Single substitutions in a nanobody designed against the Variovorax oxoglutarate dehydrogenase inhibitor

The site on the Variovorax oxoglutarate dehydrogenase inhibitor poses a problem of mixed chemistry. Leucines, a valine and a tryptophan lie among arginines and small polar residues, so a binder must cover nonpolar surface while accommodating the charges beside it. The binder here is a 125-residue nanobody.

Target sequence: MPRLFIEGPTGIADVVQLQIPRTTVGRSLANTIVLDDLRVSRLHAVIDLEAPFFIVKDLWSKNGVYLNGRKVHARALSSGDTLNVGDCSIRFIAEKDYEEAVAEPLGSIPGFQMHRMVSSAP

Starting nanobody: QVQLVESGGGSVQAGGSLRLSCAASGQTFSIRVMGWFRQAPGKEREGVAALIKPFDITYYADSVKGRFTVSLDNAKNTVYLQMNSLKPEDTALYYCAASTGPDIEPFDPSDYDYWGQGTQVTVSA

The predicted pose of the binder on its target:
Amino acid sequence: MPRLFIEGPTGIADVVQLQIPRTTVGRSLANTIVLDDLRVSRLHAVIDLEAPFFIVKDLWSKNGVYLNGRKVHARALSSGDTLNVGDCSIRFIAEKDYEEAVAEPLGSIPGFQMHRMVSSAP
Amino acid sequence: QVQLVESGGGSVQAGGSLRLSCAASGQTFSIRVMGWFRQAPGKEREGVAALIKPFDITYYADSVKGRFTVSLDNAKNTVYLQMNSLKPEDTALYYCAASTGPDIEPFDPSDYDYWGQGTQVTVSA
């Protein structure tokens, strides 16, 4: 399963696994991924599995969904893509890239391995 | 202006199924979210399910997840609540609600602009 590397406006990072077939994103506690950010709509976006692709979809949010700096309504995600939702940053990492991501220095995927934040990765 | 009319309520034994309908009329193009709420005697109204019209995104209360399904027939401006594996604790007056606002809490009744009159669901043990 792909994972999301989430960093909020306070710099707190988290890693979340996507739910199949739908992961919801927003400020409301009803979402799969809850973003504590006033610039995030309560029901902001979803990430759907439409095999073989994961599609991010904007739910007519107030501030929009940005994919690699471009505002999108619906778009397929590729490994390494960055979503911006409000002041939050979300990196989409495909399963096949976990091993490469784990082996790289923290500068490539910050906060991915909280347990190893003081150790050098291979 | 939007008007909502629920139907499909009734009495069933535990384990049974019911399908509620909510027909919307009026300026329905302005509706962004449809919600189902319920209120049992002596309890506060609680959210059950919600559907967001772009992409038909659905949200469910934990107590009904896996048993209830909300869907939309956009051509008929009608939202449905399929209720399976019903339990006595599902007994309540069920309300359809709609919001035209862009930012709502799906299970907060104060964020919904339009309400139906409700339809009774009774589940006997």

All structures, and all judgments of whether binding rises, falls or holds, are computed rather than measured. Each mutant is made from and compared with the baseline, the best design up to that point. Numbering is sequential along each chain rather than by an antibody scheme, and residues belong to the nanobody unless assigned to the target.

(1) Y59F removes the hydroxyl from a CDR2 tyrosine that lies against target T24, A30, N31 and L43 and hydrogen-bonds to that asparagine. The prediction is neither gain nor loss, and the baseline stands. F59 gives up target N31 but keeps the other partners, which suggests that the ring matters more than the hydrogen bond.

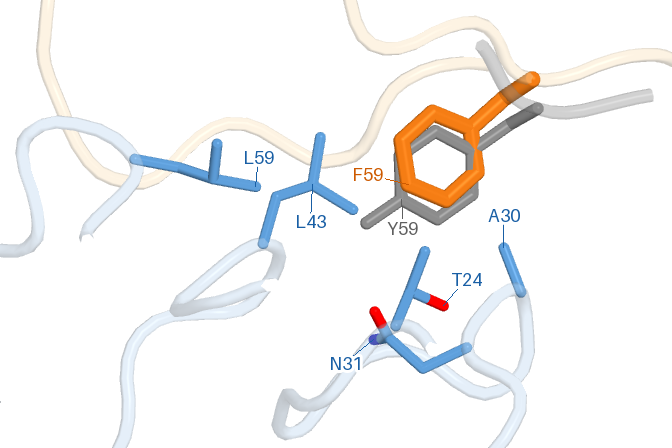
Y59F beside target T24, A30, N31 and L43, with the old side chain gray, the new one orange and target residues blue, as in all close-ups. Only one of the repeated predictions is pictured each time, with dashes for its possible hydrogen bonds; the discussion ignores those that don't recur across predictions.

(2) P106G replaces a CDR3 proline that rests on target L43. This mutant is a weaker predicted binder than the baseline and is set aside. It yields no reliable model of the complex, but glycine plausibly costs both nonpolar contact and the backbone restraint of the proline ring.

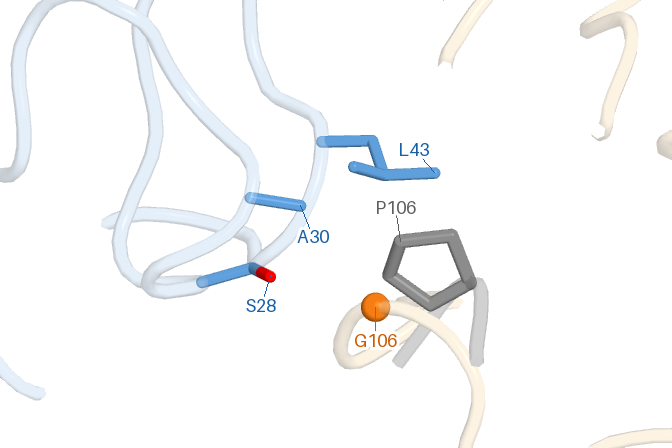
P106G, laid onto the earlier design's pose, with target S28, A30 and L43.

(3) P106E puts a carboxylate in place of the same proline beside target L43. Binding is modelled as worse, so proline stays. The binding geometry is uncertain, although a flexible, charged side chain would be expected to make a poor partner for leucine.

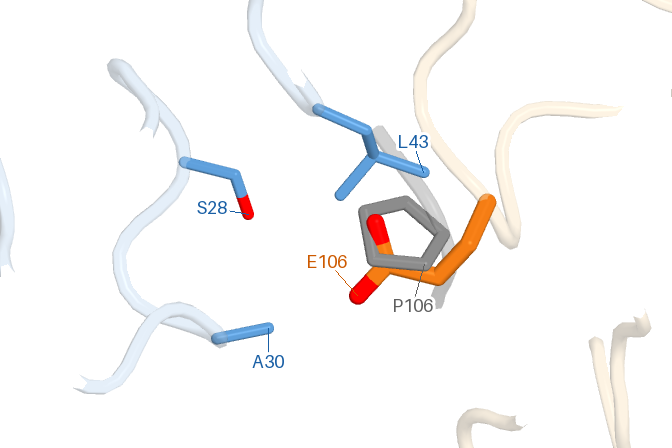
P106E with target S28, A30 and L43.

(4) D103Q neutralizes and lengthens a CDR3 aspartate that forms salt bridges with target R27 and R42, touches target S41 and hydrogen-bonds to the target R42 backbone. In silico, the substitution should lower affinity, and it is rejected. The mutant cannot be placed with confidence. A short carboxylate probably suits this basic patch because it can pair with arginine and accept a backbone hydrogen bond at once.

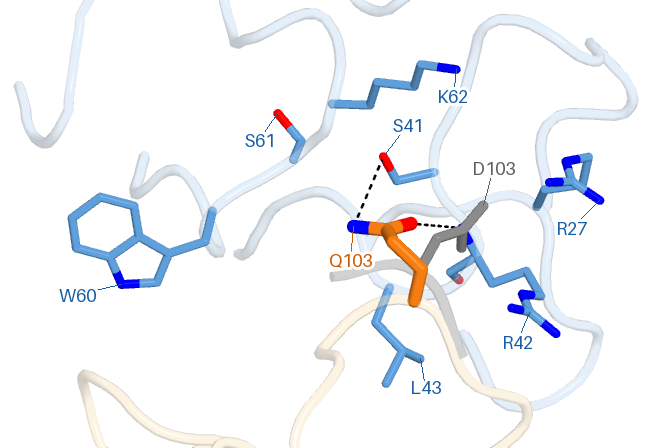
D103Q with target R27, S41, R42 and their neighbors.

(5) D111M replaces another CDR3 aspartate, which forms a salt bridge with target R42. It brings no computed gain or loss and is not adopted. Methionine lies against the same arginine, while P102 gains contact with target W60 and I104 loses target L43. Either this salt bridge contributes little or the new packing compensates for it.

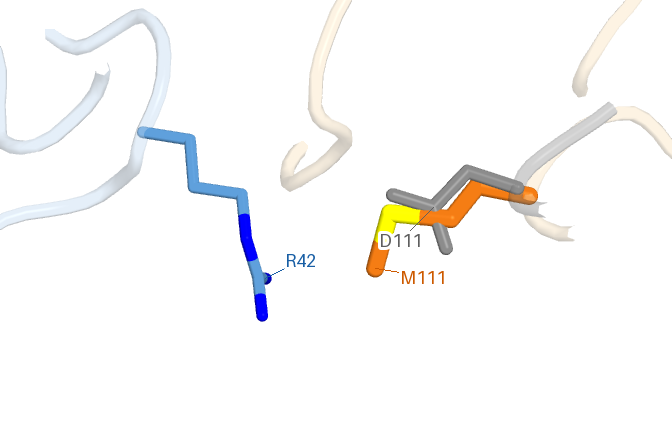
D111M with target R42.

(6) P106W introduces a large aromatic side chain where proline meets target L43. The mutant is predicted to bind more weakly than the baseline and is discarded. No dependable pose emerges, but hydrophobic bulk apparently cannot replace the compact shape or rigidity of proline.

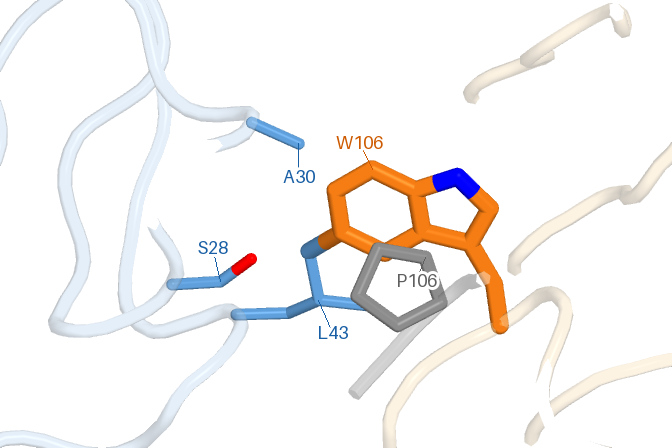
P106W with target S28, A30 and L43.

(7) I57V trims one carbon from a CDR2 isoleucine that contacts target R22, V46 and L59. Modelled binding is far better, and this mutant becomes the baseline. Valine keeps the same partners, and the F55 backbone gains a hydrogen bond to target R22. The smaller side chain may let CDR2 settle more closely against the target's strands.

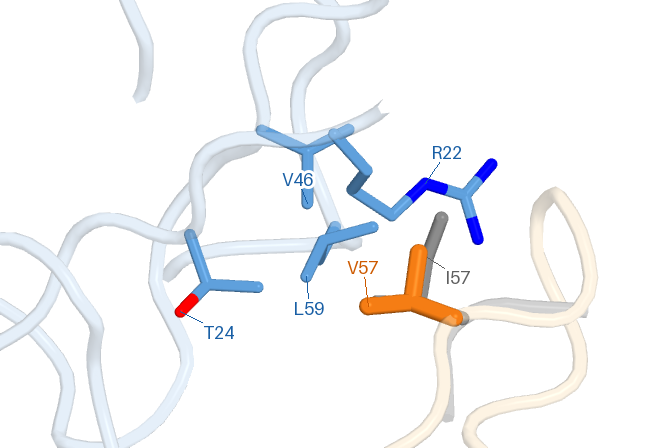
I57V with target R22, T24, V46 and L59.

(8) T100L changes a CDR3 threonine that has no persistent contact with the target. By calculation it should leave affinity about the same, and threonine is retained. Leucine also finds no partner, so its added nonpolar surface presumably goes unused. P106 loses a contact with target A30 that is present in the baseline, at no evident cost.

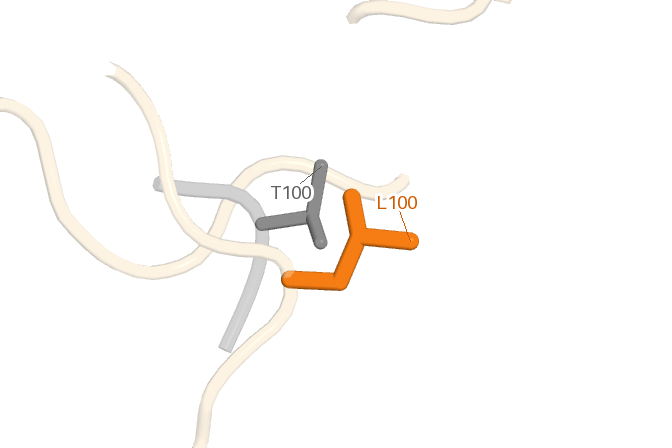
T100L, with no target residue near enough to be drawn.

(9) P106N places a polar amide where the baseline proline touches target A30 and L43. Predicted binding falls sharply, and the mutant is dropped. Asparagine keeps only target L43, and E105 no longer packs against target S28, although R32 gains a hydrogen bond to the target W60 backbone. Since glycine, glutamate and tryptophan also fare worse, proline probably shapes this loop as well as supplying contact.

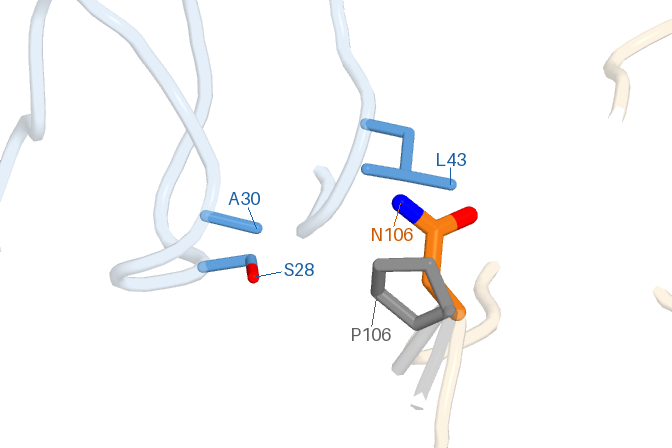
P106N with target S28, A30 and L43.

(10) Y59D exchanges the tyrosine that spans target T24, A30, N31 and L43 for a short acid. This mutant is a far weaker predicted binder than the baseline and is not kept. The pose shifts, with D59 still touching target L43 but now hydrogen-bonding to target S28 and forming a salt bridge with target R42. I52 and F55 gain target L59 and V57 gains target L43, whereas P54 loses target L59 and W60 and F55 loses target H73. Given that phenylalanine is tolerated, the ring seems to seat CDR2 in a way that new polar bonds cannot.

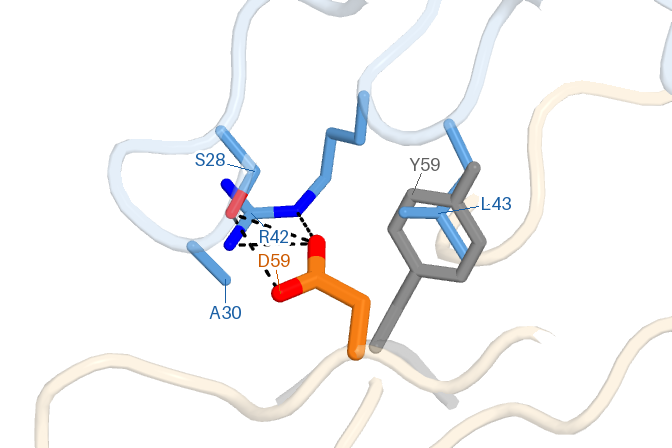
Y59D, with the old binder laid onto the new pose, beside target S28, A30, R42 and L43.

(11) G101S adds a small side chain at a CDR3 glycine that makes no lasting target contact. Computed binding improves, and the substitution joins I57V in the baseline. Serine makes no lasting contact either, and I104 loses its packing against target L43, so the contacts do not explain the gain. Reduced loop flexibility is one possibility.

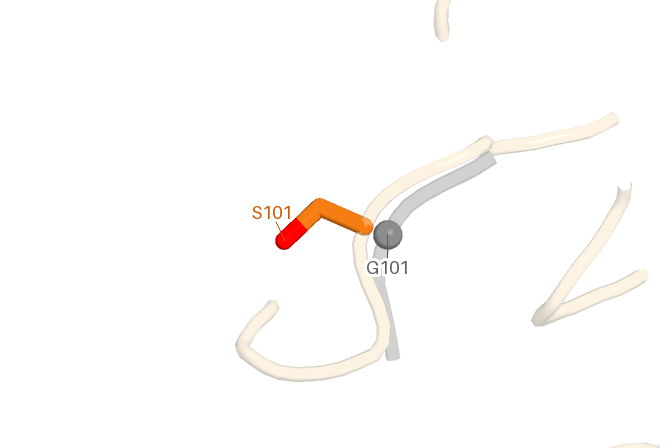
G101S, with no target residue within drawing distance.

(12) P102F replaces a CDR3 proline that lies on target W60. In silico, it should reduce affinity, so proline remains. Phenylalanine still meets the tryptophan and F107 gains target A30, but R32 loses target W60, P54 loses target L59 and Y59 loses its hydrogen bond to target N31. The larger ring may hold its own contact at its neighbors' expense.

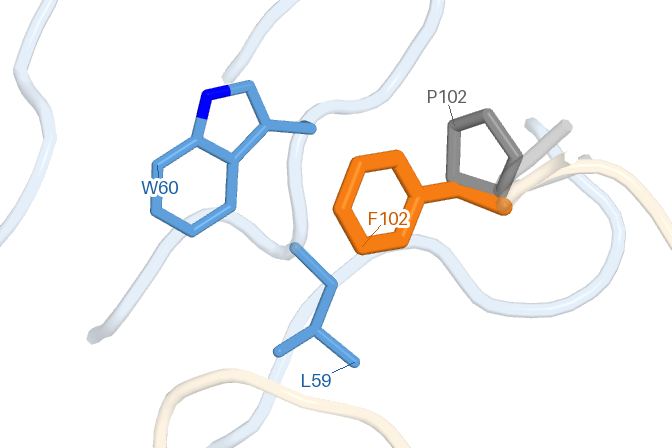
P102F with target L59 and W60.

(13) V57F enlarges the valine that sits against target R22, V46 and L59. The predicted loss of binding is large, and the mutant is dropped. Its contacts cannot be assigned reliably. With valine ahead of both isoleucine and phenylalanine, the simplest inference is that space here is limited.

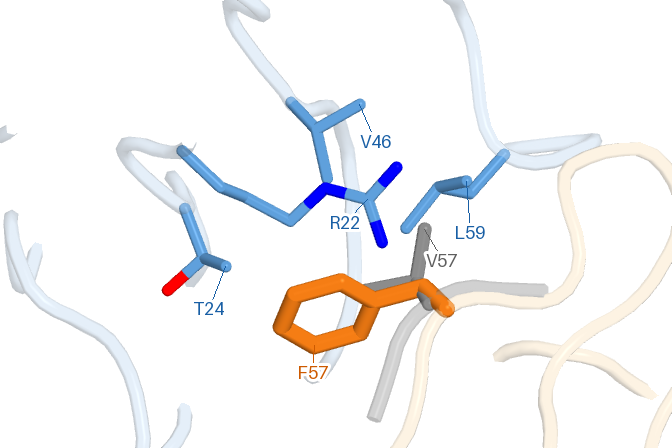
V57F with target R22, T24, V46 and L59.

(14) F55Y adds a hydroxyl to a CDR2 phenylalanine that touches target K57, H73 and A74 and hydrogen-bonds through its backbone to target R22. Predicted binding is much like that of the baseline, which is retained. Tyrosine keeps the backbone bond and target K57 but loses target H73 and A74. An aromatic ring along the lysine side chain may be sufficient.

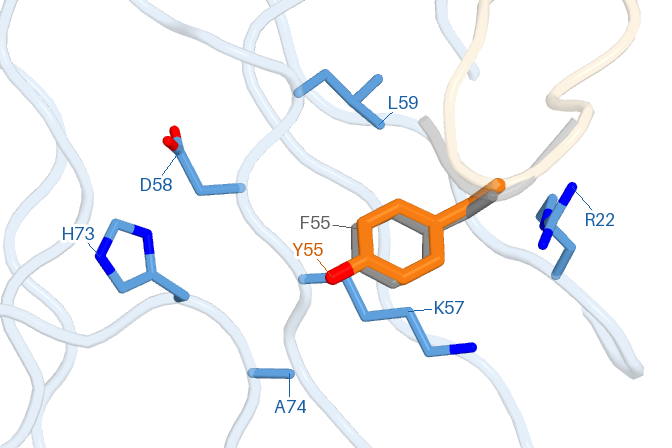
F55Y with target R22, K57, H73 and A74.

(15) I104F places an aromatic ring at a CDR3 isoleucine that only grazes target R42 and L43. Modelled binding is far worse, and isoleucine stays. F104 packs against target L43, but P102, E105 and P106 lose their packing with target W60, S28 and A30, respectively. Making room for the ring probably displaces the surrounding loop.

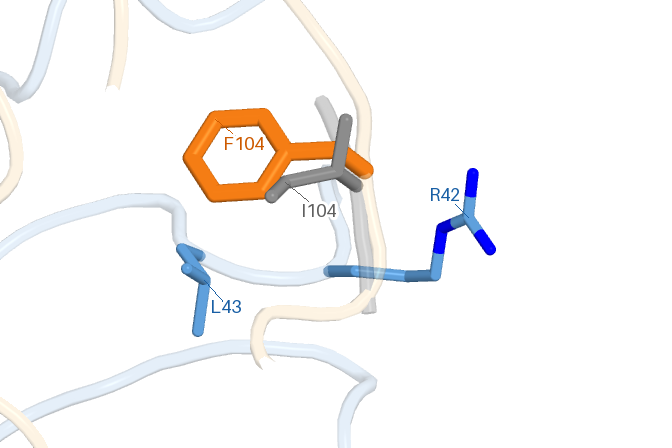
I104F with target R42 and L43.

(16) R32K keeps the positive charge of a CDR1 arginine that lies against target W60. By calculation it should raise affinity, and it enters the baseline alongside I57V and G101S. Lysine maintains the tryptophan contact, while Y59 loses both its hydrogen bond and its packing with target N31. These changes do not account for the gain, although the slimmer lysine may fit more easily beside the indole.

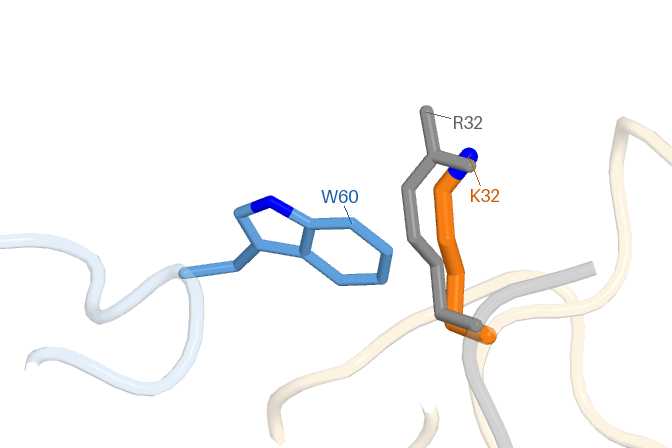
R32K with target W60.

(17) F55L substitutes an aliphatic side chain for the ring that, in this baseline, contacts target K57 and H73. Predicted binding drops steeply, and the mutant is rejected. Leucine touches target K57 and L59 and makes a backbone hydrogen bond to target R22; Y59 regains target N31, and K53 loses target W60. Tyrosine also gives up target H73 but without penalty, so loss of the flat ring is the likelier cause.

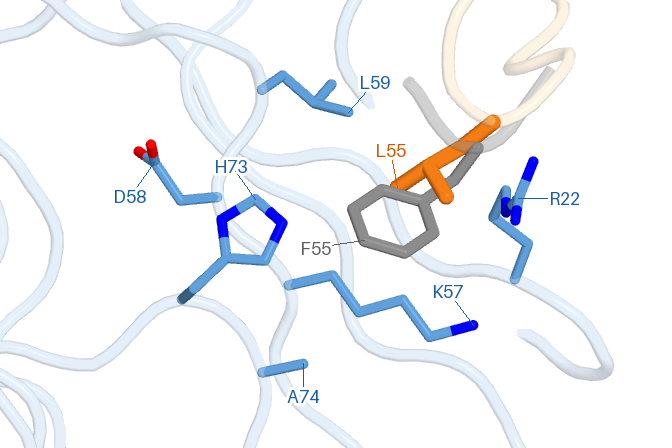
F55L with target R22, K57, L59 and H73.

(18) F55P puts proline in place of the same phenylalanine, next to target K57 and H73. This mutant is a far weaker predicted binder than the baseline and is discarded. Proline reaches only target L59, and both K32 and K53 lose target W60. Besides removing the aromatic ring, it may bend CDR2 enough to disturb packing around the tryptophan.

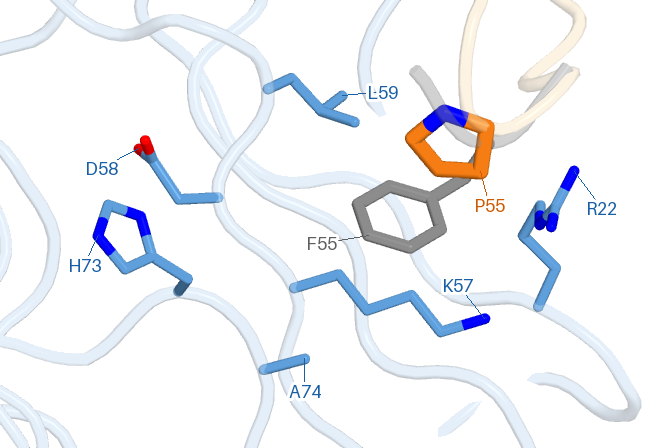
F55P with target R22, K57, L59 and H73.

The best design overall is I57V+G101S+R32K. It is predicted to bind far better than the starting nanobody, and its interface is modelled with confidence.

Final sequence: QVQLVESGGGSVQAGGSLRLSCAASGQTFSIKVMGWFRQAPGKEREGVAALIKPFDVTYYADSVKGRFTVSLDNAKNTVYLQMNSLKPEDTALYYCAASTSPDIEPFDPSDYDYWGQGTQVTVSA

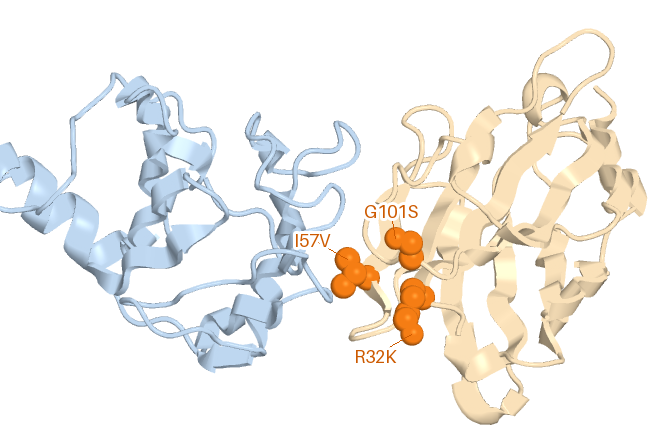
The whole final complex, with the target pale blue, the nanobody pale orange and the side chains of I57V+G101S+R32K as orange spheres.

For this target, the predictions favor a closely fitted nonpolar CDR2. Position 57 does best with a small valine against target R22, V46 and L59. Positions 55 and 59 call for an aromatic ring, either phenylalanine or tyrosine, the first along target K57 and the second over target T24, A30 and L43. Target W60 is surrounded by K32, K53, P54 and P102, with lysine preferred to arginine at position 32.

In CDR3, the predictions favor aspartate at 103 beside target R42, proline at 106 against target A30 and L43, and serine over glycine at 101 despite its lack of steady contact. The D111 salt bridge and the Y59 hydrogen bond appear dispensable. The changes to avoid are aromatic bulk at 57, 102 or 104, loss of the ring at 55 or 59, neutralization of D103 and replacement of P106.